Minibinder variants against ribosomal silencing factor RsfS

The target was ribosomal silencing factor RsfS: MTTTPDTLTPADVARLAVDLAADKLASDIVMLDLRELTVFADYFVVMTADSVRQIEALEEDLSDAMEEAGVARHHREGTPASGWVLLDFADVIVHIFGPEEREFFGLERLWSRAPQVVRIL

The starting minibinder was: REEDPGELMEFLLILRIEIILETETDPEVRRELREARARLRRSDSPEAIAGGARAIRRAWLNQ

Predicted structure:
Amino acid sequence: MTTTPDTLTPADVARLAVDLAADKLASDIVMLDLRELTVFADYFVVMTADSVRQIEALEEDLSDAMEEAGVARHHREGTPASGWVLLDFADVIVHIFGPEEREFFGLERLWSRAPQVVRIL
Amino acid sequence: REEDPGELMEFLLILRIEIILETETDPEVRRELREARARLRRSDSPEAIAGGARAIRRAWLNQ
């Protein structure tokens, strides 16, 4: 059996991040499929938060939800004040940006060949 | 891992700078991008990451 109640696939983990971000009113949520482009992660999940406080809240809520689901967080990079926080869940990397930072870092343009499996405006 | 908090961001910033340099023509912006890239290649410190971000932001605003 490839799926069990106690084990999430990388796609399940990415979708959990998408669903939580949408529930917490992050905007411009994108799930990028990187499996054919790199071996370091299966998916990026990218989202925009309108304030430092919303970035802080999303980071905490995502970390809590992943821990409850049994998904280990390998590490965290960046700060809410900087407008970019990165959460590393091994096969899934979550990026939380402020609105300007989302635009000028242009992370989606780095992997323009990646399928956008999910997009929520 | 916890002792190396900026490694993936450093990598992504360098990639972003290299792409911007393919099309940026302003000599001052190009110089700042190259200097920021050099610092990132030597360190993933918060200061190097902030410098990379500033150079990228300046290039974006210069459009």

All structures and outcomes described here were predicted by computation, and none was measured experimentally.

With M9I introduced into the starting design, the first parent, the predicted verdict for binding was severe impairment. Met9, on binder helix 1, had lain against target Glu77, Gly78, Trp84, Val85 and Leu86, with its backbone hydrogen-bonded to Glu77. The candidate could not be placed reliably, but a side chain that branches near the backbone may fit this surface less well than flexible methionine.

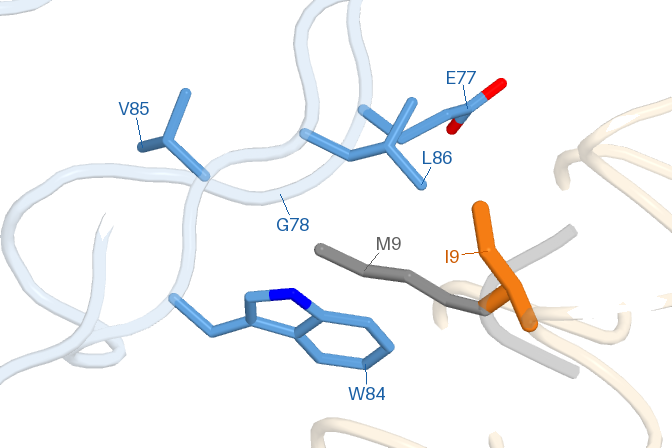
M9I is shown with target Glu77, Gly78, Trp84 and Leu86, with the old side chain gray, the new one orange and target residues blue. Throughout, dashed lines are the polar contacts of just the one model drawn; the text counts only contacts that most of the models share.

In the model, I19F+I56N appeared to leave the binder worse at binding. Binder Ile19 had only grazed target Leu110, whereas Ile56, on helix 3, had rested against target Phe104 and Phe105. No dependable complex emerged. Polar asparagine probably suited those rings poorly, although its effect was not isolated.

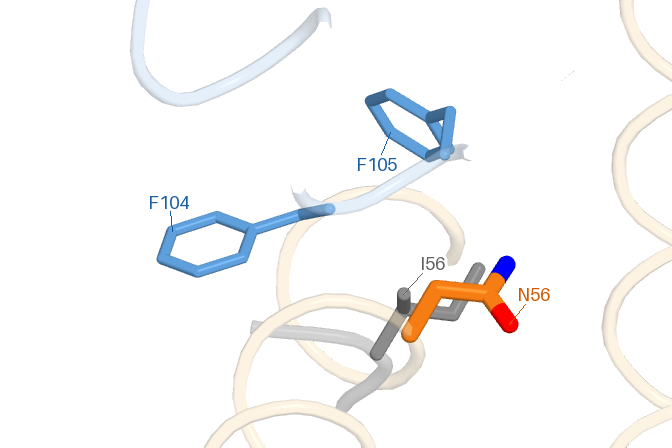
I56N is shown with target Phe104 and Phe105.

The computed binding outcome for L8M+R57Q, relative to the parent, was a large loss. Binder Leu8 had contacted target Leu86 and Ile93, while binder Arg57 had formed a salt bridge with target Glu100 and leaned on Phe104. The new binding mode was uncertain. Either the missing charge or the reshaped hydrophobic side chain could have been responsible.

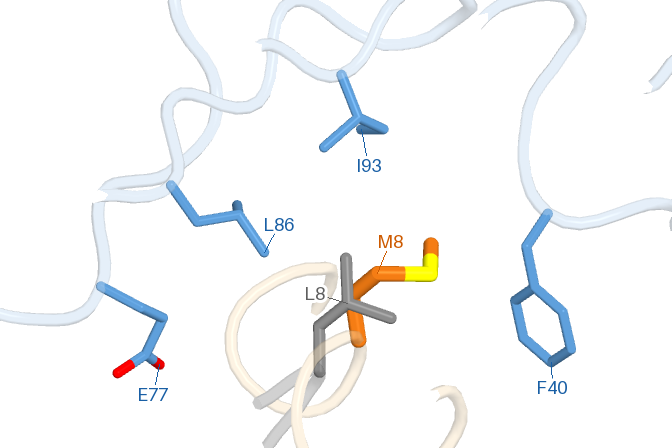
L8M is shown with target Phe40, Glu77, Leu86 and Ile93.

In brief, the prediction for L8S+A53L was much worse. Serine removed most of the side chain that had met target Leu86 and Ile93, and leucine added bulk where binder Ala53 already touched target Phe105. Lost burial and crowding were both plausible, but there was no trustworthy structure to distinguish them.

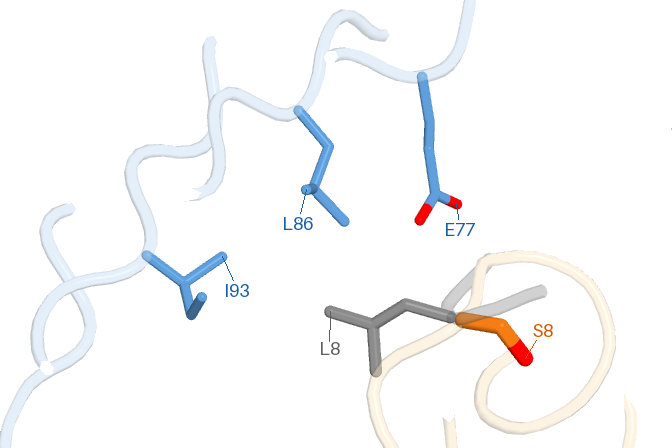
L8S is overlaid on the parent's pose beside target Glu77, Leu86 and Ile93.

Incorporating L15I was expected to reduce affinity sharply. Binder Leu15 had made only marginal contact with target Leu110 and Trp111, and the candidate had no well-defined placement. Those light contacts did not explain so large an effect.

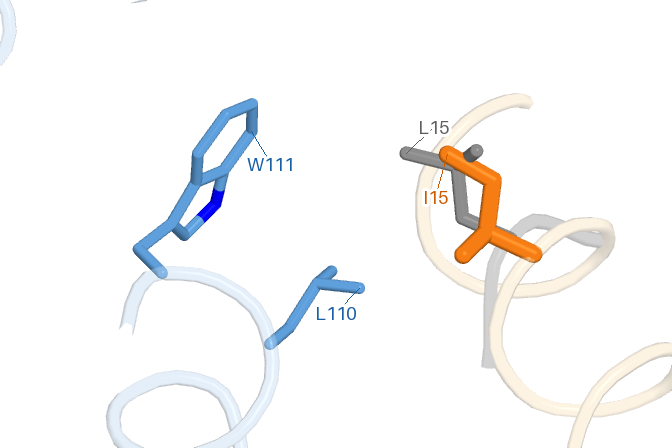
L15I is shown with target Leu110 and Trp111.

R16I, compared with the parent, was predicted to enhance affinity greatly. Arg16, on binder helix 1, had hydrogen-bonded to the backbone of target Phe104 and Phe105, but its positive charge sat near target Arg109. Isoleucine gave up those bonds, kept contact with Phe105 and reached target Leu107 and Leu110. Relieving repulsion and covering a hydrophobic patch apparently outweighed the lost bonds. This candidate became the parent.

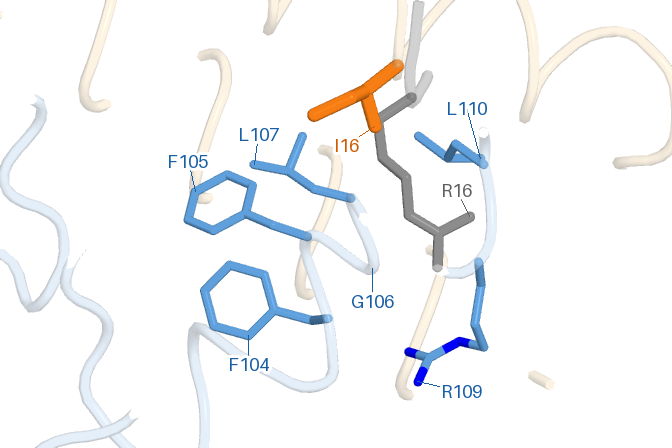
R16I is shown with target Phe104, Phe105, Leu107, Arg109 and Leu110.

With I19Q introduced, the modelled verdict for binding was improvement. Like the isoleucine before it, binder Gln19 touched target Leu110, but it also hydrogen-bonded to the backbone of target Arg109. That bond may have helped, even as binder Ile16 lost contact with Leu110. The substitution was carried forward.

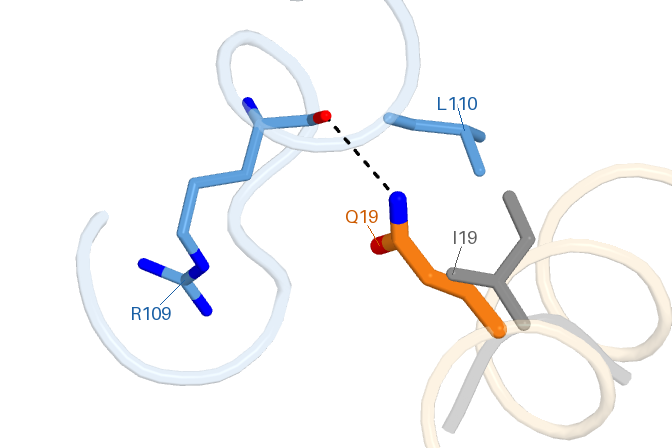
I19Q is shown with target Arg109 and Leu110.

In the model, W60Y left the binder about as good at binding as before. Either aromatic ring on helix 3 lay against target Glu103 and Phe104, which may explain the tolerance. Elsewhere, binder Asp4 gained contact with target His75, while binder Leu12 and Leu15 lost target Trp111 and binder Ile16 lost target Leu107. The parent kept Trp60.

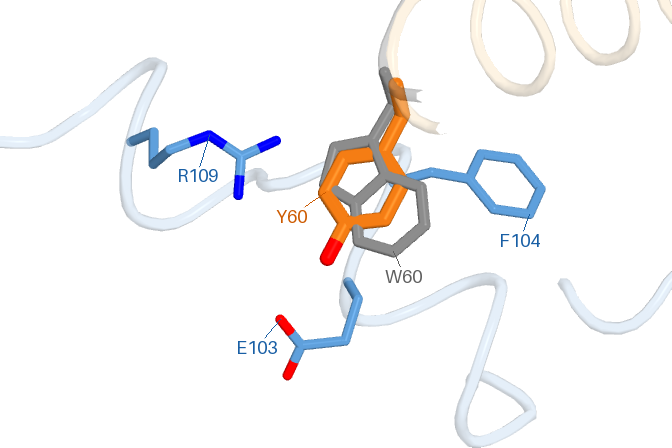
W60Y is shown with target Glu103, Phe104 and Arg109.

Against the parent, the predicted binding outcome for L12R+L15R was a heavy loss. Binder Leu12 had nestled among target Phe44, Trp84 and Trp111, with binder Leu15 against target Leu110 and Trp111. No credible arrangement was found for the candidate. Long, charged side chains were probably costly to bury on this nonpolar surface.

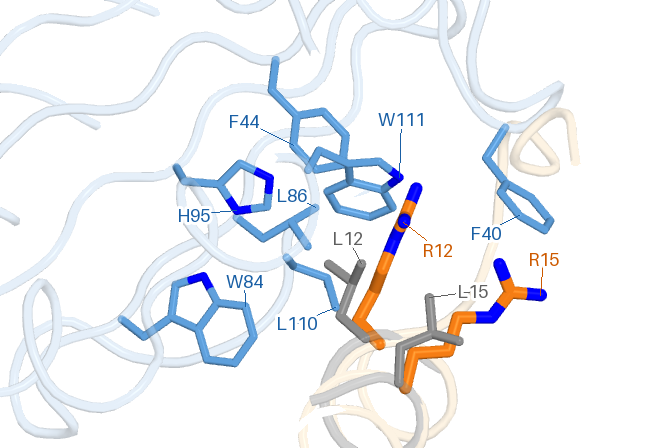
L12R+L15R is overlaid on the parent's pose near target Phe44, Trp84, Leu110 and Trp111.

The short summary of L15V+A53I was far worse predicted binding. Binder Val15 still reached target Leu110 but no longer Trp111, while binder Ile53 touched target Phe105 as alanine had. Together with L15I, this suggested that position 15 disfavored branching near the backbone, though extra bulk at position 53 could also have contributed.

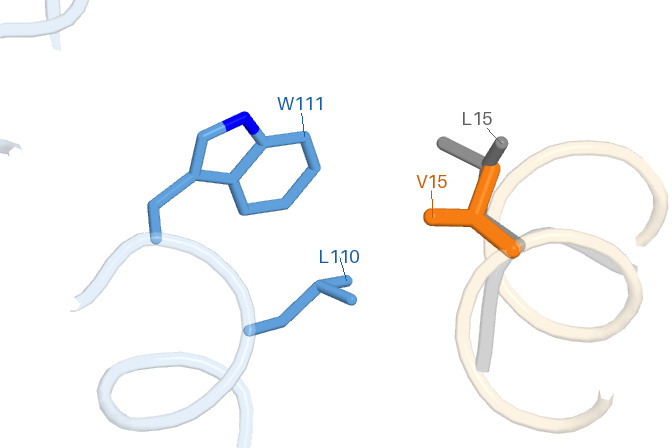
L15V is shown with target Leu110 and Trp111.

Incorporating E7Q+M9V was computed to cut affinity substantially. Glu7, in a binder loop, had only brushed target Glu77, whereas binder Met9 had covered target Glu77, Gly78 and Trp84. The candidate's position on the target was unresolved. Given the M9I result, short, branched valine was the likelier cause, but it was not tried alone.

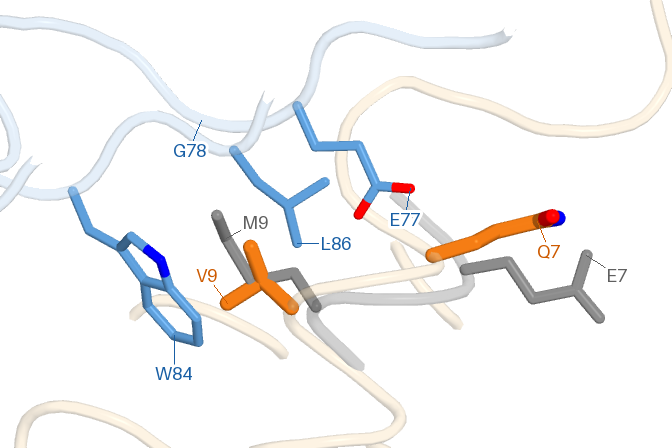
E7Q+M9V is overlaid on the parent's pose near target Glu77, Gly78, Trp84 and Leu86.

E3P+Q19S was predicted to roughly preserve the parent's affinity. Binder loop position 3 exchanged a contact with target His75 for one with Phe40. Binder Ser19 lacked glutamine's bond to target Arg109 and scarcely reached Leu110. The changes may have offset each other, or each may have mattered little. Neither was retained.

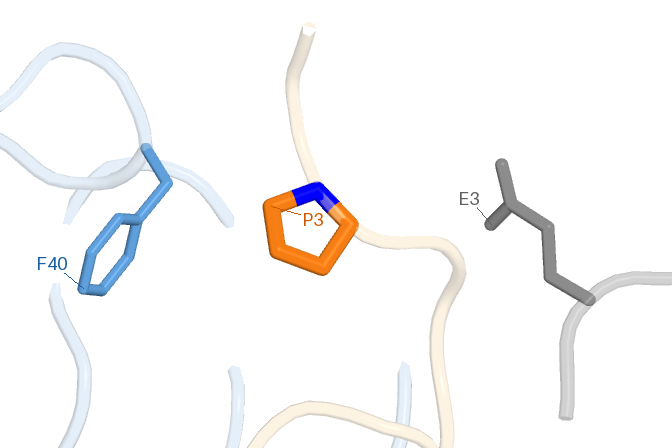
E3P is shown beside target Phe40, with the parent overlaid on the new pose.

With E3R+E10Q introduced, the predicted verdict for binding was improvement. Binder Glu3 had simply rested against target His75. Arg3 formed a salt bridge with target Asp88, hydrogen-bonded to the backbone of target Phe40 and Ala90, and bonded to His75 through its own backbone. Binder Arg1 also gained contacts with target Val39, Phe40 and Ala41, although binder Leu12 lost target Trp111. Position 10 had no persistent target contact before or after, so anchoring of the loop was a likely but unproven explanation. Both substitutions entered the parent.

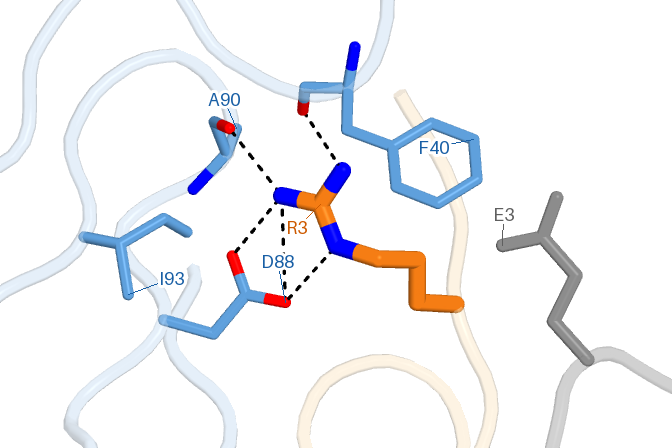
E3R is shown with target Phe40, Asp88, Ala90 and Ile93, with the parent overlaid on the new pose.

In the model, I56V appeared to leave the binder no better or worse at binding. Valine maintained isoleucine's contacts with target Phe104 and Phe105, suggesting that the extra carbon was dispensable. The parent was unchanged.

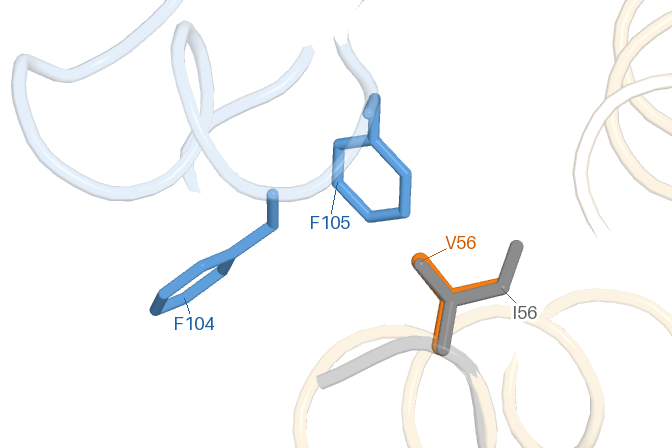
I56V is shown with target Phe104 and Phe105.

The computed binding outcome for R3K+I56L was a large loss against the parent. Binder Lys3 kept the salt bridge to target Asp88 and the bonds to Phe40 and Ala90, but not the bond to His75. Binder Leu56 retained target Phe105 but lost Phe104. Among other shifts, the backbones of binder Gly6 and Leu8 stopped bonding to target Glu77. The binder may have been seated less well, but neither substitution could be singled out.

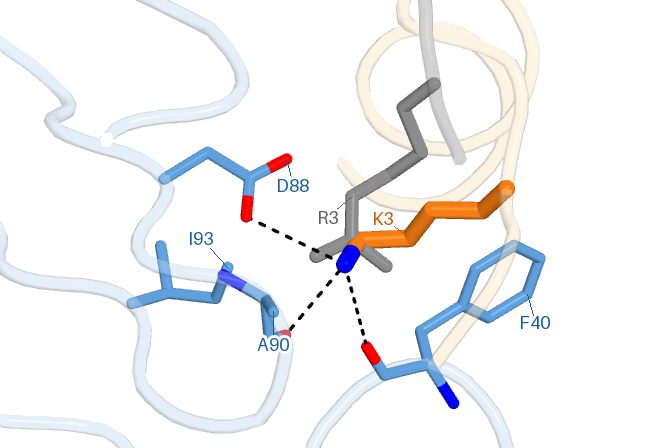
R3K is shown with target Phe40, Asp88, Ala90 and Ile93.

Put briefly, the prediction for M9W was much worse. Tryptophan stayed against target Glu77 and Gly78 but lost methionine's contacts with Trp84 and Leu86. The backbone bonds from binder positions 8 and 9 to Glu77 also disappeared. Alongside the isoleucine and valine candidates, this suggested a site suited to a slender, flexible side chain.

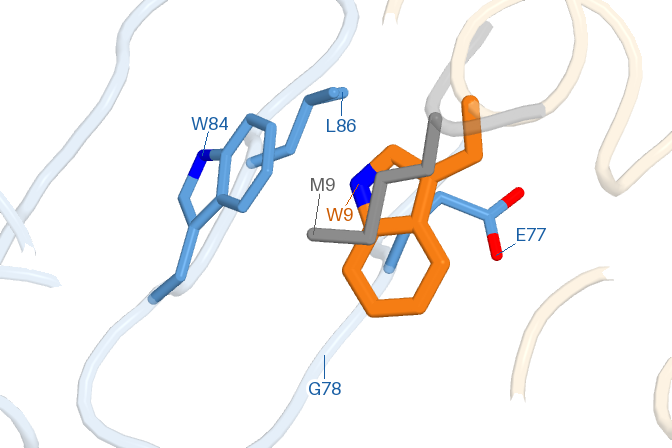
M9W is shown with target Glu77, Gly78, Trp84 and Leu86.

Incorporating E7S+I20Y was predicted to boost affinity. Binder Ser7 hydrogen-bonded to target Glu77, which the like-charged glutamate had only skimmed. On helix 1, Ile20 had made no lasting target contact, but Tyr20 hydrogen-bonded to target Arg109 and the backbone of Phe104. Binder Leu12 regained target Trp111 and binder Trp60 reached target Glu100, while the loop lost contacts with target His75 and the bond from its Gly6 to Glu77. Either new polar side chain could have driven the gain, and both were kept.

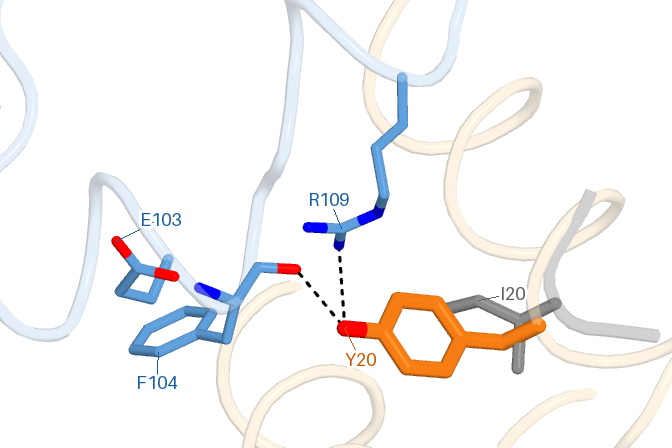
I20Y is shown with target Glu103, Phe104 and Arg109.

That candidate was the best overall. It carried E3R+E7S+E10Q+R16I+I19Q+I20Y, had a confidently modelled interface and ranked far above the start in predicted binding.

Its sequence was: RERDPGSLMQFLLILIIEQYLETETDPEVRRELREARARLRRSDSPEAIAGGARAIRRAWLNQ

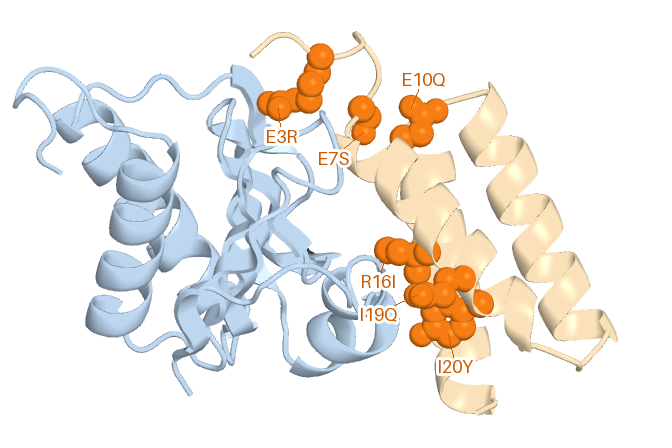
The final complex is shown with the target pale blue, the binder pale orange and the side chains that differ from the start as orange spheres.

The predictions favored a hydrophobic face on binder helix 1, with Leu8, Met9, Leu12, Leu13, Leu15 and Ile16 covering the target surface around Trp84, Leu86, Phe105, Leu110 and Trp111. Shape appeared to matter as much as hydrophobicity, with methionine preferred at position 9 and leucine at 15. On helix 3, the best design covered target Phe104 and Phe105 with small Ala53, branched Ile56 and aromatic Trp60, and paired binder Arg57 with target Glu100. Valine was tolerated at 56 and tyrosine at 60.

Around that core, the predictions favored designs whose polar side chains had specific partners: binder Arg3 with target Asp88, binder Ser7 with target Glu77, and binder Gln19 and Tyr20 with target Arg109. They argued against branched or bulky residues at binder position 9, isoleucine at 15, arginine at 16 and disruption of the binder's backbone bonds to target Glu77. On the weaker evidence of paired substitutions, they also discouraged replacing Leu8 or Arg57, placing arginine at 12 and 15, enlarging Ala53, and using asparagine or leucine at 56.